User: Which surface does this minibinder cover on RlpA, the probable endolytic peptidoglycan transglycosylase from Cytophagales?

Target: MELKTTGGSSKSSGSGGSTSSGGSSGGSNVVRTLRGKASYYHNKFHGRKTASGQTYNRYRLTAAHKTLPFNTKVEVRNLKNNRKVLVVINDRLPRTSTRSIDLSRAAAERIGMIRDGVVSVEMKILRR

Starting binder: DEEEEDRIAEKYYNLFKNKKISLRTAIKMLMKELGVKWGYAYVGFYDLADDPELKKLIEEEFKKQ

Computed backbone of the complex, before any changes:
Amino acid sequence: MELKTTGGSSKSSGSGGSTSSGGSSGGSNVVRTLRGKASYYHNKFHGRKTASGQTYNRYRLTAAHKTLPFNTKVEVRNLKNNRKVLVVINDRLPRTSTRSIDLSRAAAERIGMIRDGVVSVEMKILRR
Amino acid sequence: DEEEEDRIAEKYYNLFKNKKISLRTAIKMLMKELGVKWGYAYVGFYDLADDPELKKLIEEEFKKQ
């Protein structure tokens, strides 16, 4: 597994937008950092429609969140093992849930959380 | 085997649902049989529950962890 470097510069920001030398290039793509609990979809949900109107596909890297806009990219880090996965928000989680994010099966596998079921995560919200 | 593990989880969920064992006992037995953490049982049982009151009970047990 390779961690995304935060030391490189973001080309999408362009040179005119940054007045400081080098700044937090990886961090400049990150608009927010949150923490919470992650779980993942039960296999029975494969093929059902998500809140965004897309079909939930357990093999894609997607997630449900309480409030983040659909198509938001989130880097999810499993705090137990430091493994990371980049997911796209395409579904909703109830506001009353104790979980902050529900991952697709593939995303949960990528960060080694299947047998744990629920893990503490850091979520870095990325701008487009 | 995911299908077999799902069937085993449903077995313990049904014992709890039918009041044969407590929720905590169902979680512990599933953990022991599959070698999984309590969170695995929580995810499976929460999604198997079709009654909001059962979902609430399972969520409250999750908060204790």
């Amino acid at each position: 597994m390779e961690l995304k470097t935060t030391g490189g510069s973001s080309k999408s920001s362009g040179s005119g937008g940054s007045t400081s030398s080098g700044g937090s290039s990886g961090g400049s793509n990150v608009v927010r950092t949150l923490r919470g609990k992650a779980s993942y979809y039960h296999n029975k949900f494969h093929g059902r429609k998500t809140a965004s109107g897309q079909t939930y596909n357990r093999y894609r890297l997607t997630a449900a969140h309480k409030t983040l806009p659909f198509n938001t990219k989130v880097e999810v880090r499993n705090l137990k093992n430091n493994r990371k996965v980049l997911v796209v928000i395409n579904d909703r989680l109830p506001r009353t849930s104790t979980r902050s994010i529900d991952l697709s099966r593939a995303a949960a596998e990528r960060i080694g959380m299947i047998r744990d079921g629920v893990v503490s995560v850091e979520m870095k919200i990325l701008r487009r | 085997d995911e299908e077999e593990e799902d069937r085993i989880a449903e077995k313990y969920y049904n014992l709890f649902k039918n009041k044969k064992i407590s929720l905590r006992t169902a979680i512990k037995m599933l953990m022991k049989e599959l070698g999984v953490k309590w969170g695995y049982a929580y995810v499976g049982f929460y999604d198997l529950a079709d009654d909001p009151e059962l979902k609430k009970l399972i969520e409250e047990e999750f908060k204790k962890q």

Reply: It covers the target's I114 to V118 stretch, a patch from H42 to F45, and loop residues T98 and R99. The site is rich in positive side chains. The binder's helix 3 supplies much of the contact, while glutamates on helices 1 and 4 pair with target arginines. All structures and binding effects here are predictions, not experimental findings.

User: Each step alters the baseline, the best binder so far. Would you expect W to V at position 38 and Y to F at position 46 to loosen its hold?

Reply: Yes, the predicted hold loosens greatly, and the variant cannot be placed reliably on the target. Binder W38 has no steady contact and Y46 only grazes target R99, so the contacts don't explain the loss.

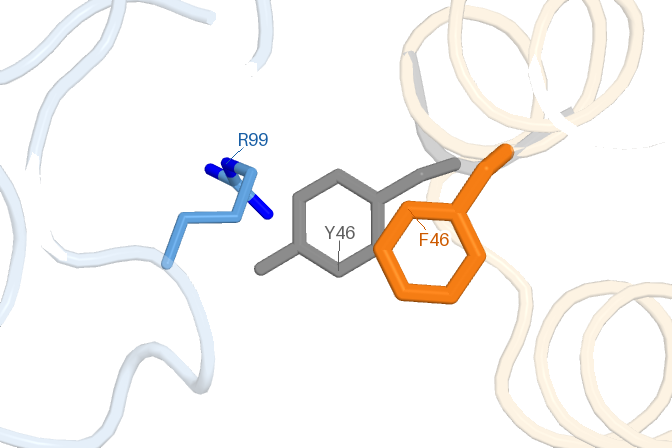
Y to F at position 46 near target R99, with the old side chain gray, the new one orange and target residues blue. Dashes in these pictures mark polar contacts in a single prediction; the text follows the consensus of the predictions, so the two can differ.

User: Would skipping E to D at position 5 and Y to R at position 42 mean missing a better binder?

Reply: No, predicted binding declines sharply, leaving no trustworthy pose. Binder E5 forms a salt bridge with target R115, while Y42 hydrogen-bonds to target R99 and rests against V118. A shorter acid may fall short, and an arginine may repel R99.

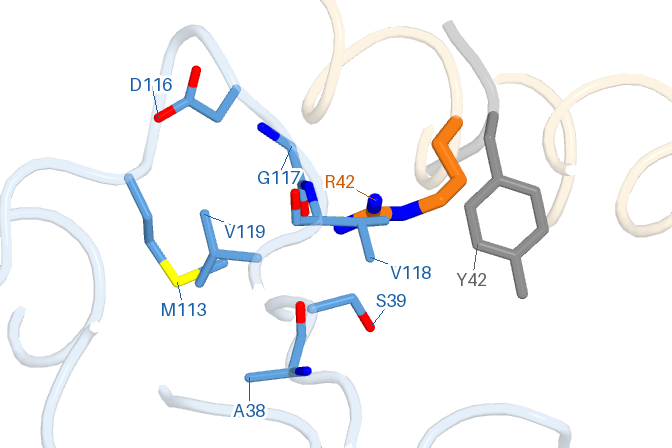
Y to R at position 42, overlaid on the earlier pose near target D116, G117 and V118.

User: After E to Q at position 5 and G to W at position 39, does binding go down?

Reply: Yes, steeply in the prediction, with no dependable placement. Binder G39 makes a backbone hydrogen bond with target D116, an approach that may leave no room for tryptophan. Glutamine also removes the charge that pairs with target R115.

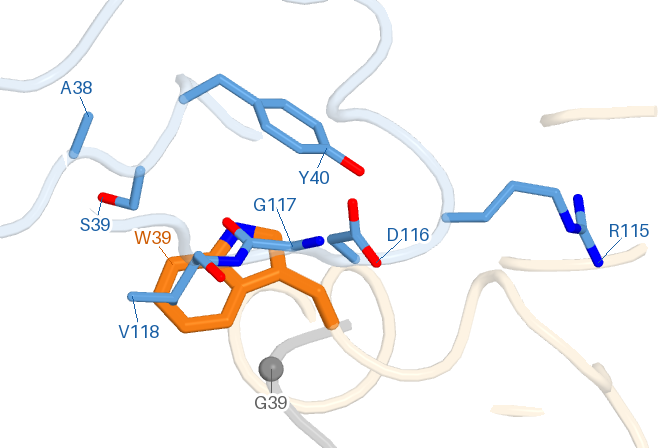
G to W at position 39, overlaid on the earlier pose near target R115, D116 and G117.

User: Would Y to H at position 42 and E to V at position 59 make it bind any differently from the baseline?

Reply: Yes, it is predicted to bind far more weakly, and its pose is uncertain. Binder Y42 and E59 both engage target R99, and E59 also hydrogen-bonds to target T98. Histidine is shorter than tyrosine and valine is nonpolar, so this network probably suffers.

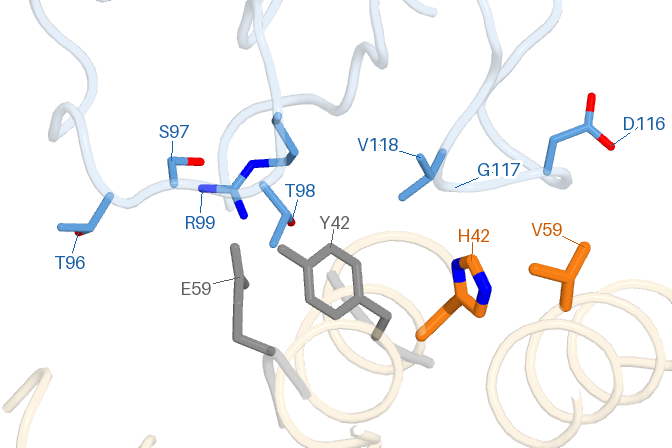
Y to H at position 42 and E to V at position 59, near target T98, R99 and V118.

User: Is binding lower or higher after G to T at position 39 and Y to H at position 42?

Reply: Much lower, as modelled, with no clear docking position. Threonine may crowd the backbone contact with target D116, and histidine may not reach target R99 as tyrosine does. Neither swap is isolated, so either could be responsible.

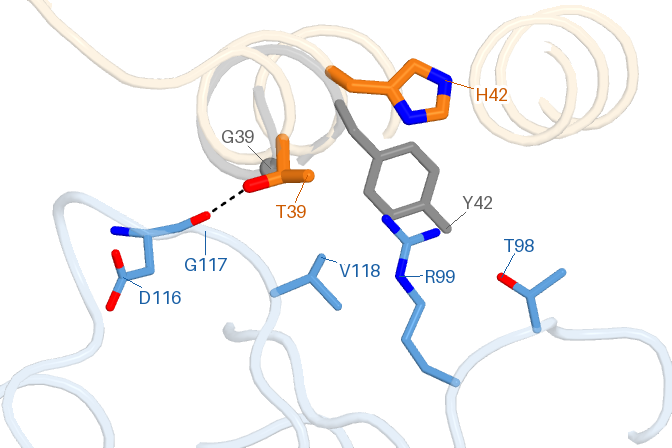
G to T at position 39 and Y to H at position 42, near target R99, D116 and V118.

User: Would you expect E to K at position 33 and E to K at position 53 to loosen the hold?

Reply: No, the predicted hold tightens, and both swaps enter the baseline. These positions, on binder helices 2 and 4, have no steady target contact before or after. The charge reversals might help the binder's own fold, but the contacts offer no explanation.

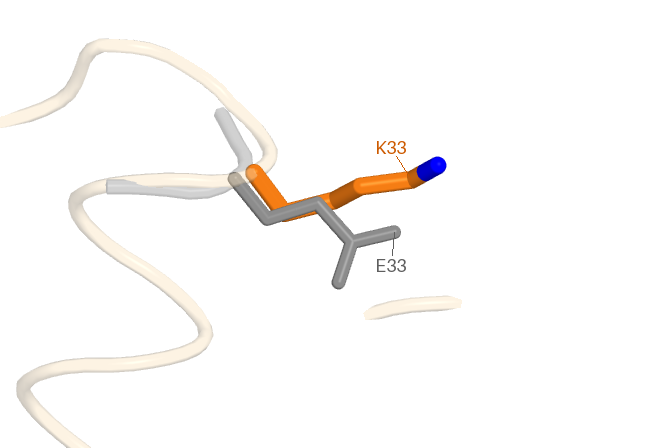
E to K at position 33, with no target residue close enough to draw.

User: If I drop E to I at position 5 and V to I at position 36, am I missing a better binder?

Reply: No, computed binding falls a long way, and no reliable pose emerges. Binder E5 pairs with target R115 while V36, in a binder loop, lies against the same arginine. Isoleucine cannot keep the salt bridge, and its extra bulk may fit poorly at position 36.

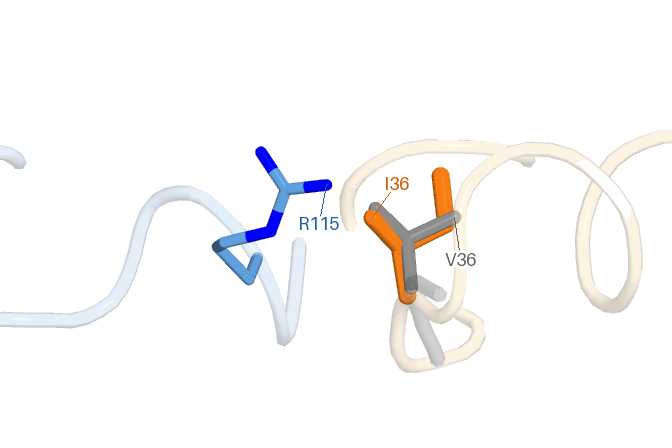
V to I at position 36, overlaid on the earlier pose beside target R115.

User: Does binding go down after I to M at position 27 and G to T at position 44?

Reply: No, it is predicted to go up, and both swaps carry forward. Binder position 27 still lacks steady contact, and position 44 still just brushes target H42. Elsewhere, binder V43 gains packing against target S39, while E59 and F62 lose some contact with target T98. Replacing glycine may steady helix 3, though neither swap can take the credit alone.

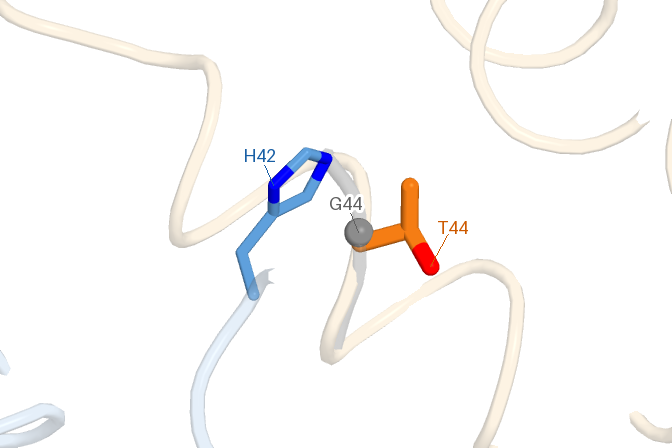
G to T at position 44 near target H42, with the old binder overlaid on the new pose.

User: Would Y to S at position 40 and E to R at position 59 change how it binds?

Reply: Yes, expected binding is far weaker, with no convincing placement. Binder Y40 lies against target I114 and R115, a surface serine is probably too small to cover. Arginine replaces the glutamate that hydrogen-bonds to target T98 and may be repelled by neighbouring R99.

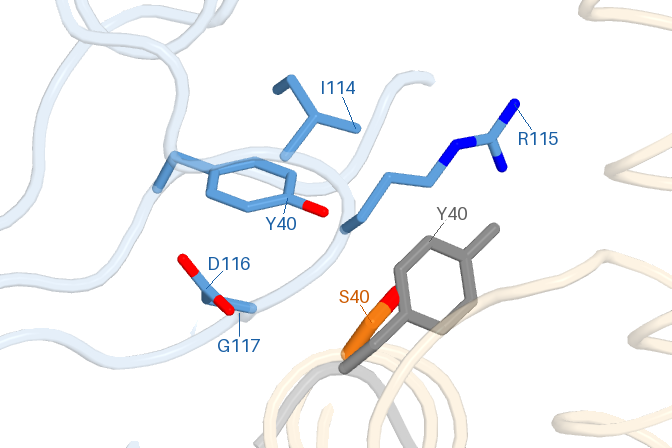
Y to S at binder position 40, near target I114, R115 and D116.

User: Is binding lower or higher with W to V at position 38 and F to Y at position 62?

Reply: Higher in the prediction, so this becomes the baseline. Binder position 38 still has no steady contact, and Y62 touches target V118 more lightly than F62 does, so the contacts don't account for the gain. V38 being acceptable here suggests that F46 is the trouble in the first step, although the backgrounds differ.

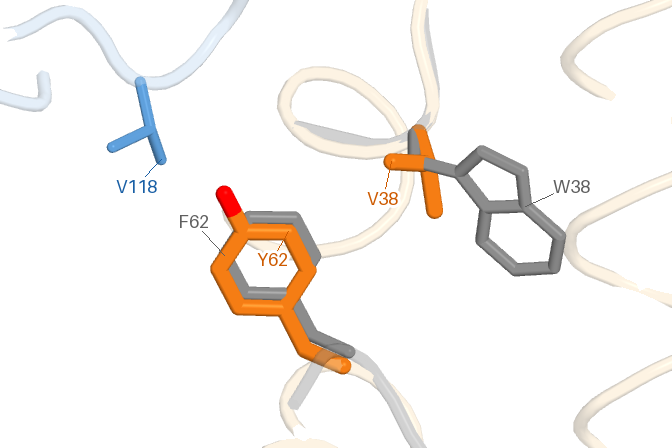
F to Y at position 62 and W to V at position 38, with target V118.

User: Would you expect L to F at position 48 and D to N at position 50 to loosen the hold?

Reply: Yes, the modelled hold loosens. Phenylalanine sits against target H42 as leucine does, and binder D6 gains a hydrogen bond to that histidine. However, neutral asparagine loses the binder loop's salt bridge to target K44, which plausibly outweighs the gain.

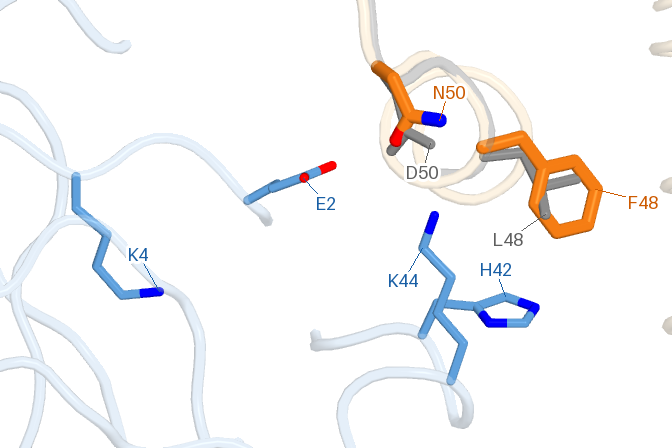
L to F at position 48 and D to N at position 50, near target H42 and K44.

User: Would leaving out L to M at position 48 and E to Y at position 59 cost me a better binder?

Reply: No, predicted binding declines. Methionine only skims target H42, and tyrosine keeps the packing against target T98 but loses the hydrogen bond. Binder V43 also loses contact with target S39, and binder D50 its salt bridge to K44.

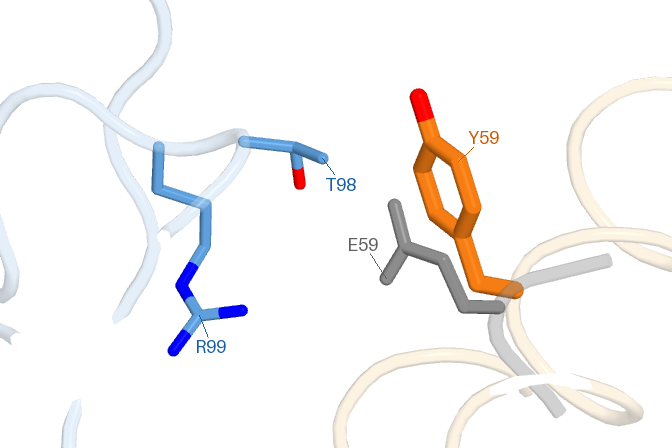
E to Y at position 59, near target T98 and R99.

User: After E to P at position 5 and Y to E at position 62, does binding fall?

Reply: Yes, computed binding falls sharply. Binder E62 gains a salt bridge to target R99, and Y46 meets target M1, but binder Y42 loses its grip on R99 and V118. Proline gives up the salt bridge to target R115 and may distort helix 1, where binder E2 loses its hydrogen bond to target N43.

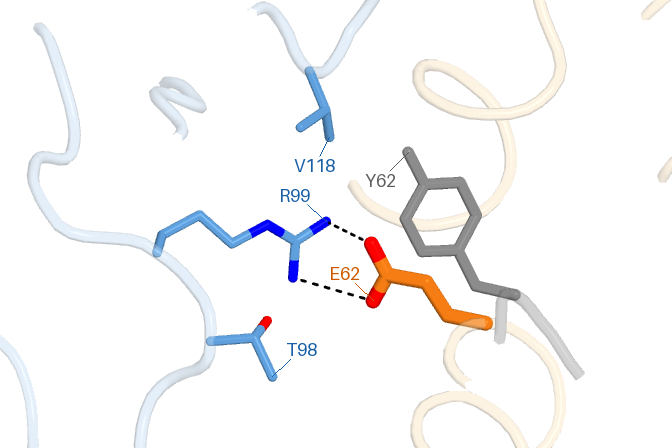
Y to E at position 62, near target T98, R99 and V118.

User: Would K to H at position 37 and Y to L at position 40 leave it binding differently from the baseline?

Reply: Yes, far more weakly by prediction, with its position unresolved. Binder K37 and Y40 make backbone hydrogen bonds to target R115 and D116, respectively. Other residues could make those bonds in principle, so the original side chains may provide packing that keeps the backbones aligned.

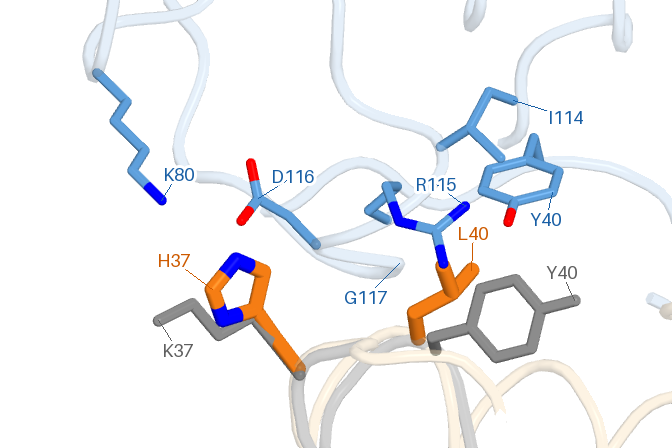
Y to L at position 40 and K to H at position 37, overlaid on the earlier pose near target I114, R115 and D116.

User: Is binding lower or higher after D to F at position 50 and Y to H at position 62?

Reply: Lower, as computed. Binder position 62 just grazes target V118 either way, while phenylalanine forfeits the salt bridge to target K44. That echoes the asparagine step and suggests an acid suits position 50.

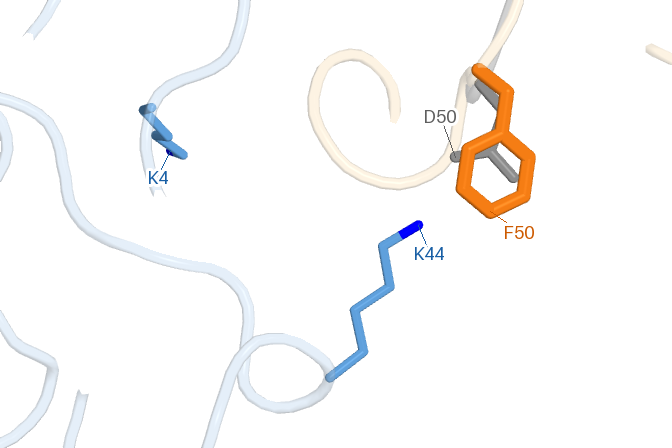
D to F at position 50, near target K4 and K44.

User: Would you expect E to D at position 2 and D to S at position 6 to loosen the hold?

Reply: Yes, the predicted hold is looser. Binder D2 keeps the salt bridges to target R58 and R105 but no longer packs against R105, and serine loses the hydrogen bond from binder D6 to target N43. Reach seems to matter alongside charge.

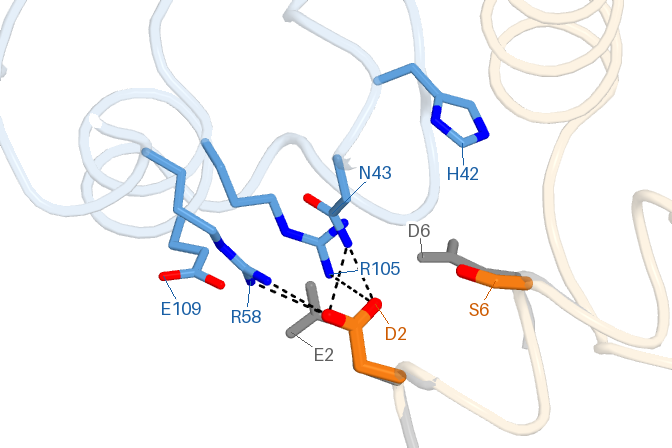
E to D at position 2 and D to S at position 6, near target N43, R58 and R105.

User: Would passing over V to T at position 36 and L to D at position 48 mean missing a better binder?

Reply: No, modelled binding drops heavily. Threonine still lies against target R115, while aspartate trades packing against target H42 for a salt bridge to K44. Binder Y40 loses its packing with target I114 and R115, and V43 with target S39, which the new charge pair apparently cannot offset.

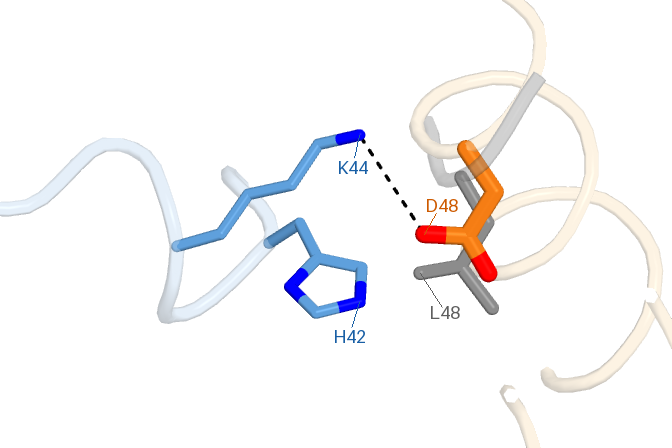
L to D at position 48, near target H42 and K44.

User: Does binding go down with E to A at position 2 and D to E at position 47?

Reply: Yes, by a large predicted margin. Alanine loses the salt bridges to target R58 and R105 and the hydrogen bond to N43. Binder E47 still rests against target H42 and F45 but, perhaps being too long, loses the hydrogen bonds D47 makes to the target backbone at M1 and H42.

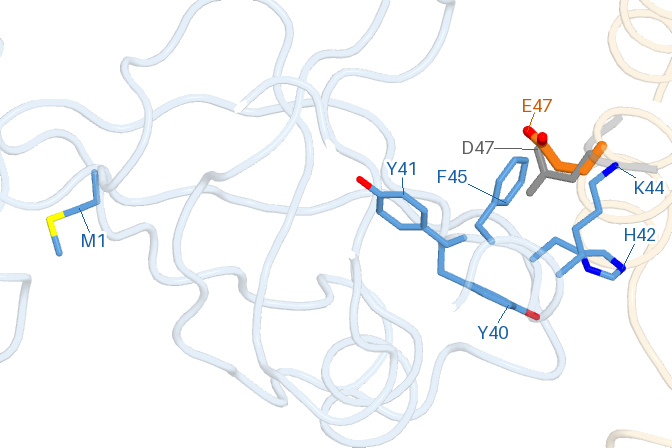
D to E at position 47, near target M1, H42, K44 and F45.

User: Which design comes out best, and what does this target want?

Reply: The best carries I to M at position 27, E to K at 33 and 53, W to V at 38, G to T at 44 and F to Y at 62. It is predicted to bind far better than the start, with a confidently modelled interface.

Its sequence: DEEEEDRIAEKYYNLFKNKKISLRTAMKMLMKKLGVKVGYAYVTFYDLADDPKLKKLIEEEYKKQ

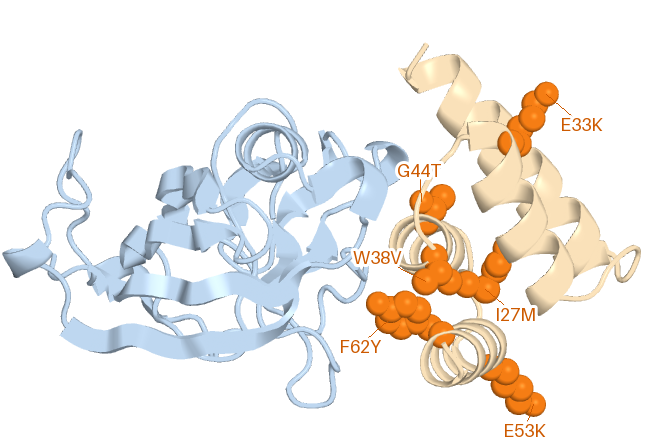
The final complex, with the target pale blue, the binder pale orange and side chains that differ from the start as orange spheres.

The predictions favor preserving the main contacts, since the gains come from positions with little or no target contact in the final design. Swaps come in pairs, so each position's preference is an inference.

Around target I114 to V118, they favor binder V36 and K37, a tiny G39, and tyrosines at 40 and 42, the latter also bonding to target R99. Around target H42 to F45, they favor the short acids D6, D47 and D50, with L48 for nonpolar packing. Longer glutamates suit binder position 2 for target R58 and R105, position 5 for R115, and position 59 for T98.

They argue against removing or resizing those acids, adding bulk at binder position 39, replacing the tyrosines at 40 and 42, placing arginine near target R99, or giving up established packing for a new salt bridge.